Interface mutations in a minibinder against a protein-tyrosine-phosphatase

The target was a protein-tyrosine-phosphatase from Pseudomonadota.

Target sequence: MSTYSILLVCTDNLCRSPTAEEVLRQKAIQHGLTDQVRVASAATHDFNTGEPVDFHAQKHAMRRGYDLSGLRARLLHADDFERFDLILAMEESNLLLLRLSCPQKYHDKLHYFTQYCSDPASQDVPDPFYGQPQDFEHVLDVIEDGCEGVLIAVNEEIDHDD

Starting binder sequence: SNKLNEYLDRLEAAAPQMADQVAELKELIREVAAVIENIPEYRGDPPVIKRNRDILYAVSIFARLFVDEHPQMKDEGEEFRRLIGEQIEKLQ

In silico complex, binder last:
Amino acid sequence: MSTYSILLVCTDNLCRSPTAEEVLRQKAIQHGLTDQVRVASAATHDFNTGEPVDFHAQKHAMRRGYDLSGLRARLLHADDFERFDLILAMEESNLLLLRLSCPQKYHDKLHYFTQYCSDPASQDVPDPFYGQPQDFEHVLDVIEDGCEGVLIAVNEEIDHDD
Amino acid sequence: SNKLNEYLDRLEAAAPQMADQVAELKELIREVAAVIENIPEYRGDPPVIKRNRDILYAVSIFARLFVDEHPQMKDEGEEFRRLIGEQIEKLQ
């Protein structure tokens, strides 16, 4: 039985994409999809490989029950385009890089993360890195909304593959 | 420049399945070059400068990912990325 693999991509892999990785993992558990869905995250830029998640992102996520302490930044690899079934960009510049780097046969895997949000204010998930505490809370709200939409869509894909 | 297109031609020869990506990269580089040729006009327009810098960063990272799969082109890829870096500096 194959698993459905989802990759979340942002510029640094310190705030948005690792938060989305853990939120999605926990929501998959809540949906009874633990054995059917695998989640990872990566950076487009090689600034922070091996670094832990941003401290403020960790604090805000932990208050909601998401433990990011074990996650480490990693760089996008060429083999990710084959390895993952769905690849979600947090912002326009991430999607541009993915489109340019991805073999054309895998372009259907590439989407904006906010495409799965119920009522997105913007196409981009804002980067809270230099922001205030309320910016981190806002990003968490967007991520929780989008992750719920992702799992609804993925669950329909798994059902059809029967 | 001529050297950037030369690298992309060698890349396409090494990986013919990437012909569509090579064509897109050449077009993006040409578009950025046009902005750079008119840079005094855009110096005070941060969204245009940022967009073109983002394009060049994406091209540079594409080249790095390609070398990961084709290590025999490492020296050529490093030179390509150096030349892209020179174009990025023109957009600061």
């Amino acid at each position: 039985m194959s698993t459905y693999s989802i990759l979340l991509v942002c510029t640094d892999n310190l705030c948005r994409s690792p938060t989305a990785e853990e939120v999605l993992r926990q929501k998959a558990i809540q949906h009874g999809l633990t054995d059917q869905v695998r989640v990872a995250s990566a950076a487009t830029h090689d600034f922070n490989t091996g670094e832990p998640v941003d401290f403020h992102a960790q604090k805000h996520a932990m208050r909601r029950g998401y433990d990011l302490s074990g996650l480490r930044a990693r760089l996008l690899h060429a083999d990710d385009f084959e390895r993952f079934d769905l690849i979600l960009a947090m912002e326009e510049s991430n999607l541009l890089l993915l489109r340019l780097s991805c073999p054309q046969k895998y372009h259907d895997k590439l989407h904006y993360f906010t495409q799965y949000c119920s009522d997105p204010a913007s196409q981009d998930v804002p980067d809270p890195f230099y922001g205030q505490p309320q910016d981190f809370e806002h990003v968490l709200d967007v991520i929780e909304d989008g992750c719920e939409g992702v799992l609804i869509a993925v669950n329909e894909e798994i059902d059809h593959d029967d | 420049s001529n050297k950037l297109n030369e690298y992309l031609d060698r890349l396409e020869a090494a990986a013919p399945q990437m012909a569509d990506q090579v064509a897109e990269l050449k077009e993006l580089i040409r578009e950025v070059a046009a902005v750079i040729e008119n840079i005094p006009e855009y110096r005070g327009d941060p969204p245009v400068i940022k967009r073109n810098r983002d394009i060049l960063y994406a091209v540079s990272i594409f080249a790095r990912l390609f070398v990961d799969e084709h290590p025999q082109m490492k020296d050529e890829g490093e030179e390509f990325r150096r030349l892209i870096g020179e174009q990025i500096e023109k957009l600061q």

Every statement about binding here rests on computed assessments of predicted structures, and nothing was measured.

The first variant changed glutamate 24 to leucine in the binder's second helix, and predicted stability stayed about the same. Glu24 had formed a salt bridge with the target's Arg99 and rested against its Leu100. Leucine kept only the Leu100 contact, which suggested that the charge pair was dispensable. The starting design remained the reference, meaning the best design so far, on which each new variant was built and against which it was judged.

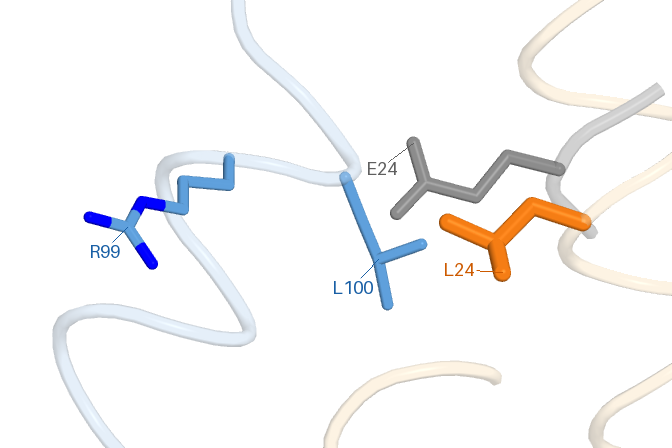
Glutamate 24 to leucine, with the old side chain in gray, the new one in orange and the target's Arg99 and Leu100 in blue. These views use one predicted model apiece and draw its polar contacts as dashes; the text goes by what most predictions agree on, which may be fewer bonds.

Mutating glutamate 24 to arginine also left the binder about as likely to bind, by the model. The salt bridge was gone, and Arg24 only grazed the target's Leu100. Elsewhere, binder Tyr57 met target His45, while binder Glu69 came near the similarly charged target Asp79. Even a charge reversal seemed tolerable here, but it was not kept.

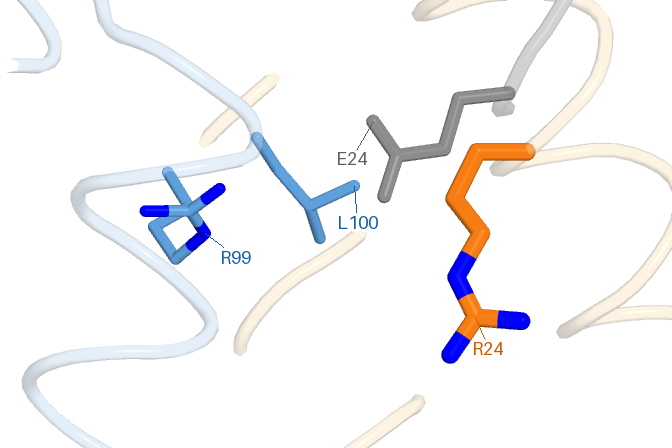
Glutamate 24 to arginine, beside the target's Arg99 and Leu100.

In the third helix, arginine 53 to isoleucine made no appreciable difference to predicted stability. Neither side chain had a consistent contact with the target, which probably explained why trading a charge for a hydrophobic group mattered so little.

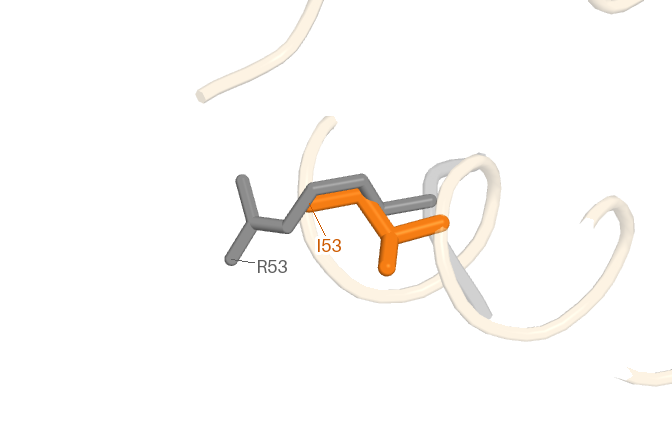
Arginine 53 to isoleucine, with no target residue near enough to draw.

Alanine 58 to lysine, in the same helix, was predicted to destabilize the complex severely. The alanine's methyl group had sat against the target's Leu96 and Leu97. The lysine variant could not be placed reliably, so its contacts were unknown, but a long, charged side chain was probably a poor fit for that close hydrophobic space. Burying a charge is costly when nothing replaces the water around it.

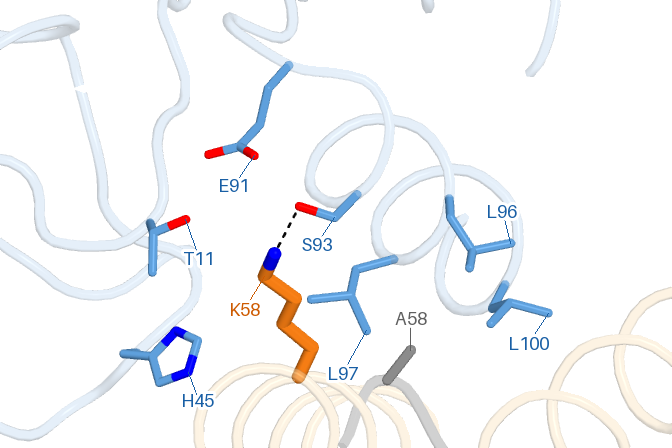
Alanine 58 to lysine, among target residues including Ser93, Leu96, Leu97 and Leu100.

With glutamine 21 to tryptophan in the second helix, the model rated the binder less likely to bind. Gln21 had lightly brushed the target's Leu100, Cys102, Pro103 and Gln104. No dependable binding arrangement emerged for the variant, so crowding by the bulky indole ring was only a possible explanation. The starting design was still the reference.

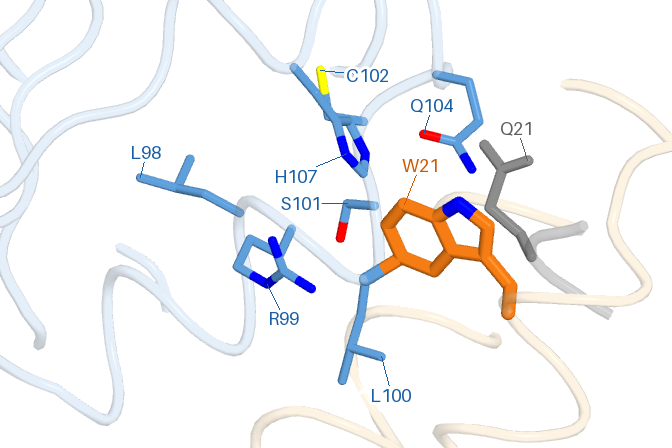
Glutamine 21 to tryptophan, with nearby target residues including Leu100, Cys102 and Gln104.

Alanine 58 to valine was predicted to stabilize the complex, and this variant became the reference. Valine retained the contacts with the target's Leu96 and Leu97 and also reached its Ser93. Meanwhile, binder Gln21 settled against target Leu100, and binder Leu28 lost touch with it. A modest increase in nonpolar volume apparently filled the space against the target helix better, without the length or charge of lysine.

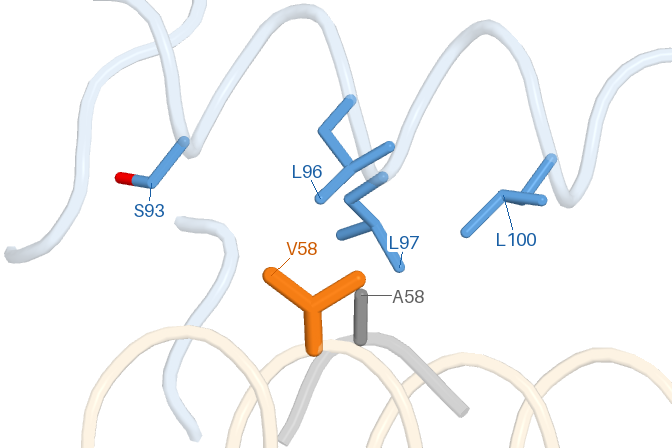
Alanine 58 to valine, facing the target's Ser93, Leu96, Leu97 and Leu100.

Changing leucine 65 to methionine, farther along the third helix, left predicted binding essentially level, and leucine stayed. Leu65 had lain against the target's Leu76, His77 and Leu97, whereas methionine touched its Ser101 instead. A flexible hydrophobic side chain of similar size seemed able to find comparable packing nearby.

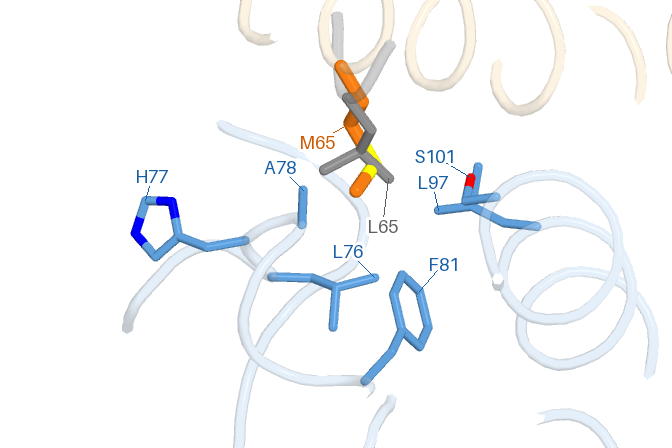
Leucine 65 to methionine, with target residues including Leu76, His77, Leu97 and Ser101.

The variant carrying glutamate 24 to tryptophan was less likely to bind, by the model, and was set aside. Tryptophan gave up the salt bridge and spread across the target's Leu96, Arg99 and Leu100. Since leucine and arginine had lost that bridge without penalty in the starting design, the bulk of the ring was the likelier problem. Touching more of the target did not ensure a better fit.

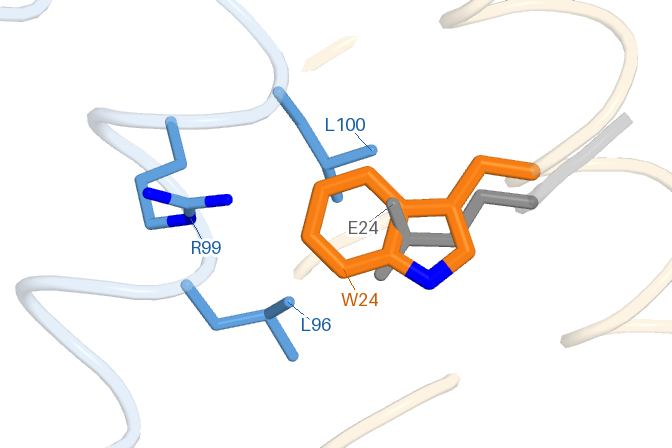
Glutamate 24 to tryptophan, next to the target's Leu96, Arg99 and Leu100.

Arginine 64 to valine, in the third helix, was predicted to destabilize the complex. Arg64 had leaned on the target's Leu75 and hydrogen bonded to the backbone of its Leu76, while valine made no lasting contact. Binder Phe62 also lost target Ser101, and binder Glu69 lost target Ala78. Arginine's reach and hydrogen bond donors probably helped hold the helix against this target loop, and it was retained.

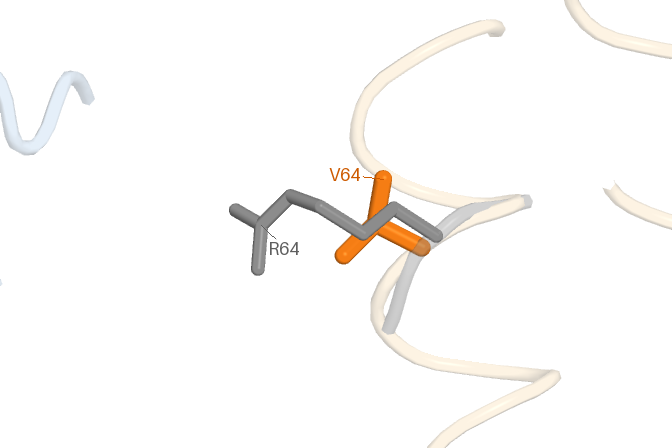
Arginine 64 to valine, with the old binder overlaid on the new pose and no target residue close enough to draw.

Mutating leucine 65 to valine likewise made binding less likely in the model. The contacts with the target's Leu76, His77 and Leu97 disappeared, and again binder Phe62 and Glu69 parted from target Ser101 and Ala78, respectively. Taken with the methionine result, this implied that position 65 needed length as well as hydrophobicity. The reference kept its leucine.

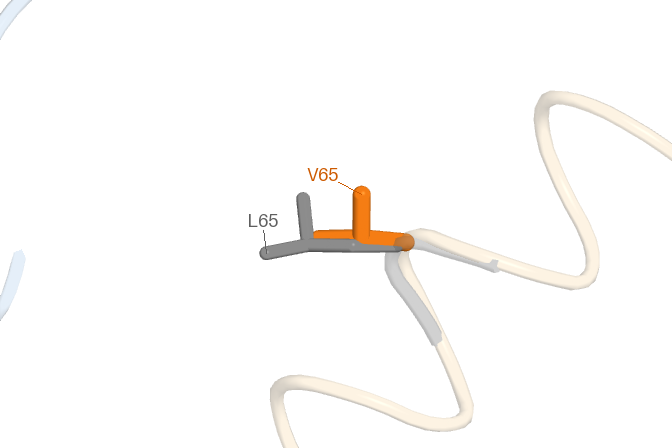
Leucine 65 to valine, with the old binder superimposed on the new pose and no target residue within drawing range.

In the first helix, leucine 11 to valine was predicted to stabilize the complex greatly, and it joined Val58 in the reference. Neither residue at position 11 made a steady contact with the target. The gains appeared elsewhere: binder Gln21 hydrogen bonded to target Gln104, binder Leu65 reached target Ser101, and binder Asp68 met target His77. A smaller side chain may have let the binder's helices settle differently, but the contacts did not establish why the effect was so large.

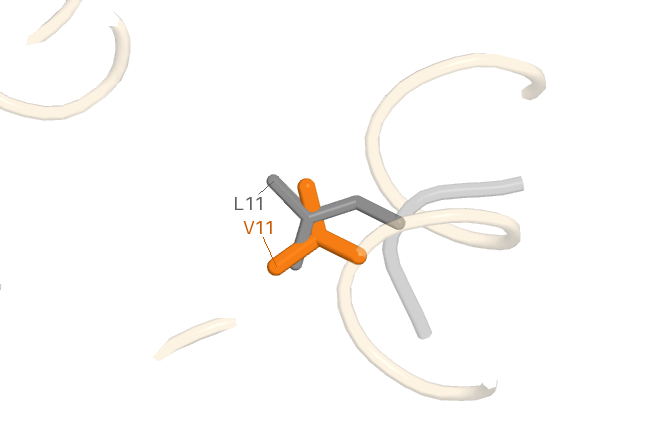
Leucine 11 to valine, with no target residue near enough to show.

Phenylalanine 62 to alanine, in the third helix, left the binder far less likely to bind, by the model. The ring had covered the target's Leu100 and Ser101, whereas alanine only skimmed its Leu97 and Ser101. The hydrogen bond from binder Gln21 to target Gln104 went too. Removing the ring probably uncovered an important part of the hydrophobic patch, and Phe62 stayed in the reference.

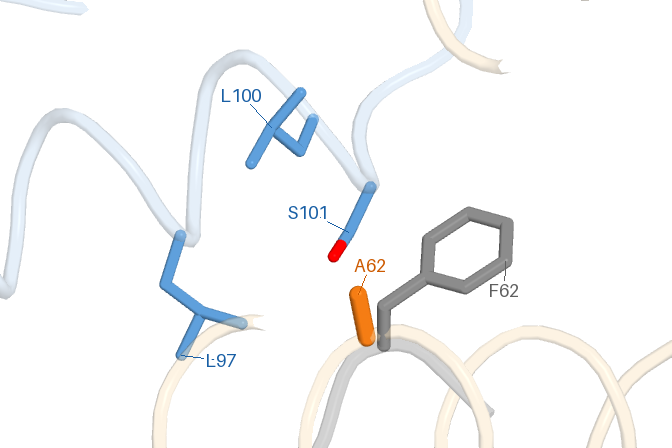
Phenylalanine 62 to alanine, opposite the target's Leu97, Leu100 and Ser101.

Changing glutamine 21 to isoleucine was predicted to destabilize the complex and was not carried forward. Isoleucine still touched the target's Leu100, but could not reproduce glutamine's hydrogen bonds to its Gln104 and the backbone of its Cys102. The binder also shifted, bringing its Pro46 and Lys50 against target Tyr130 and giving Lys50 a salt bridge with target Asp127. In exchange, binder Glu24 and Leu25 left target Leu100, and binder Ile61 left target Thr44. As with tryptophan, a hydrophobic replacement seemed to suit this edge of the site less well than a flexible, polar residue.

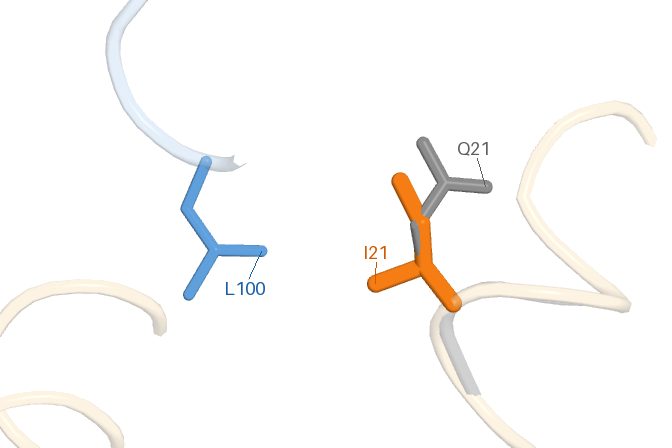
Glutamine 21 to isoleucine near the target's Leu100, with the old binder overlaid on the new pose.

With glutamate 69 to threonine in the third helix, the model found binding more likely, and the reference took on this mutation. Glu69 had touched the target's Ala78, but also placed a negative charge near its Asp79. The shorter, neutral threonine scarcely reached Ala78, so relief of repulsion was the plausible benefit. The gain came even though binder Gln21 lost its hydrogen bond to target Gln104 and binder Leu28 lost contact with target Leu96.

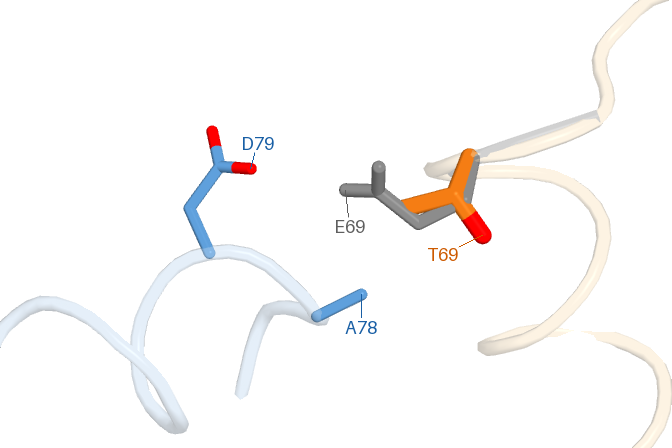
Glutamate 69 to threonine, beside the target's Ala78 and Asp79.

Isoleucine 61 to asparagine, also in the third helix, was predicted to stabilize the complex and was carried forward. Isoleucine had packed against the target's Thr44, His45 and Leu97. Asparagine kept the Leu97 contact while hydrogen bonding to His45 and the backbone of Thr44. Its amide probably satisfied polar groups on this loop that a hydrocarbon could only cover. Binder Tyr57 also gained contact with target Phe47, while binder Gln21 lost its bond to the backbone of target Cys102, so the Gln21 hydrogen bonds did not appear essential in themselves.

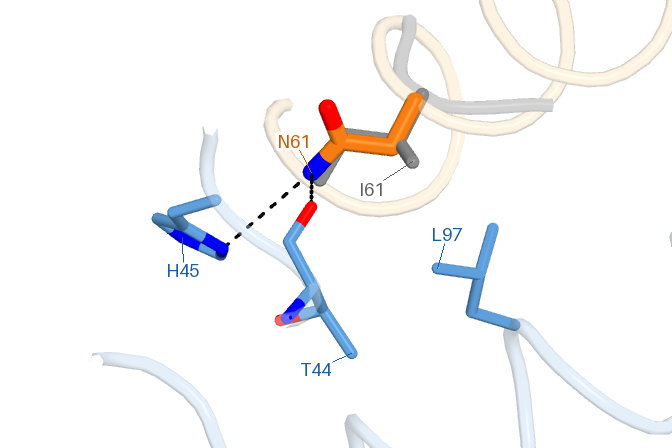
Isoleucine 61 to asparagine, with the target's Thr44, His45 and Leu97.

Valine 58 to phenylalanine made the binder much less likely to bind, according to the model, and valine stayed. The ring still touched the target's Leu96 and Leu97, but reached Leu100 in place of Ser93. Although binder Asn61 gained packing against target His45, binder Glu24 and Leu25 both lost target Leu100, and the salt bridge to target Arg99 broke. The ring was probably too large and wedged the binder's second helix away from the target.

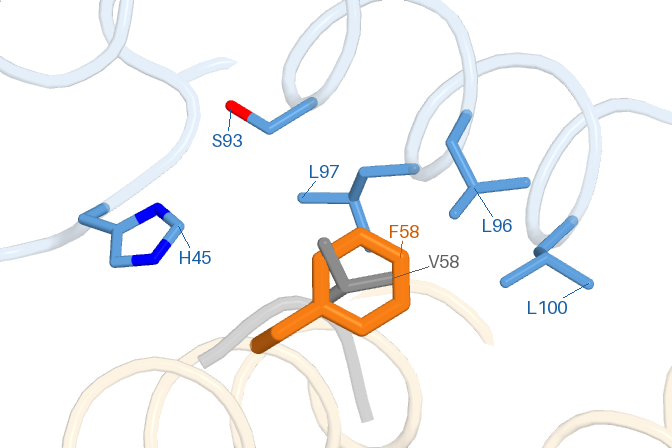
Valine 58 to phenylalanine, among the target's His45, Ser93, Leu96, Leu97 and Leu100.

The best design overall combined leucine 11 to valine, alanine 58 to valine, isoleucine 61 to asparagine and glutamate 69 to threonine. By the model, it was far more likely to bind than the starting design, and its interface was predicted with confidence.

Final binder sequence: SNKLNEYLDRVEAAAPQMADQVAELKELIREVAAVIENIPEYRGDPPVIKRNRDILYVVSNFARLFVDTHPQMKDEGEEFRRLIGEQIEKLQ

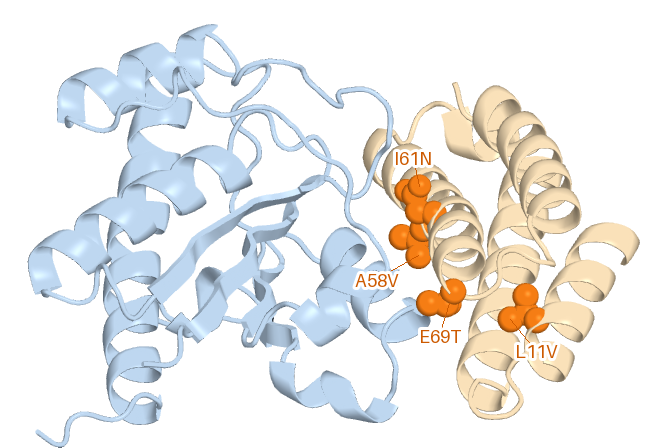
The whole final complex, with the target in pale blue, the binder in pale orange and the side chains that differ from the start as orange spheres.

The predictions favored a binder whose third helix laid well-sized hydrophobic side chains against the target helix bearing Leu96, Leu97 and Leu100. That meant a compact valine at binder position 58, a large ring at 62, and the reach of leucine or methionine at 65. Toward the target's loops, they favored hydrogen bonding groups: asparagine at 61 for target Thr44 and His45, and arginine at 64 for the backbone of target Thr44 and Leu76. They also preferred glutamine at 21, neutral threonine at 69 and, away from the interface, valine at 11. Binder Leu25, Tyr57 and Asp68 made further contacts in the final model, and binder Arg81 formed a salt bridge with target Asp46, but none of these was tested by mutation.

Charge mattered little to predicted binding at binder positions 24 and 53. What the predictions disfavored was lysine or phenylalanine at 58, tryptophan at 24, hydrophobic replacements at 21, short side chains at 62, 64 or 65, and a negative charge at 69 beside the target's Asp79.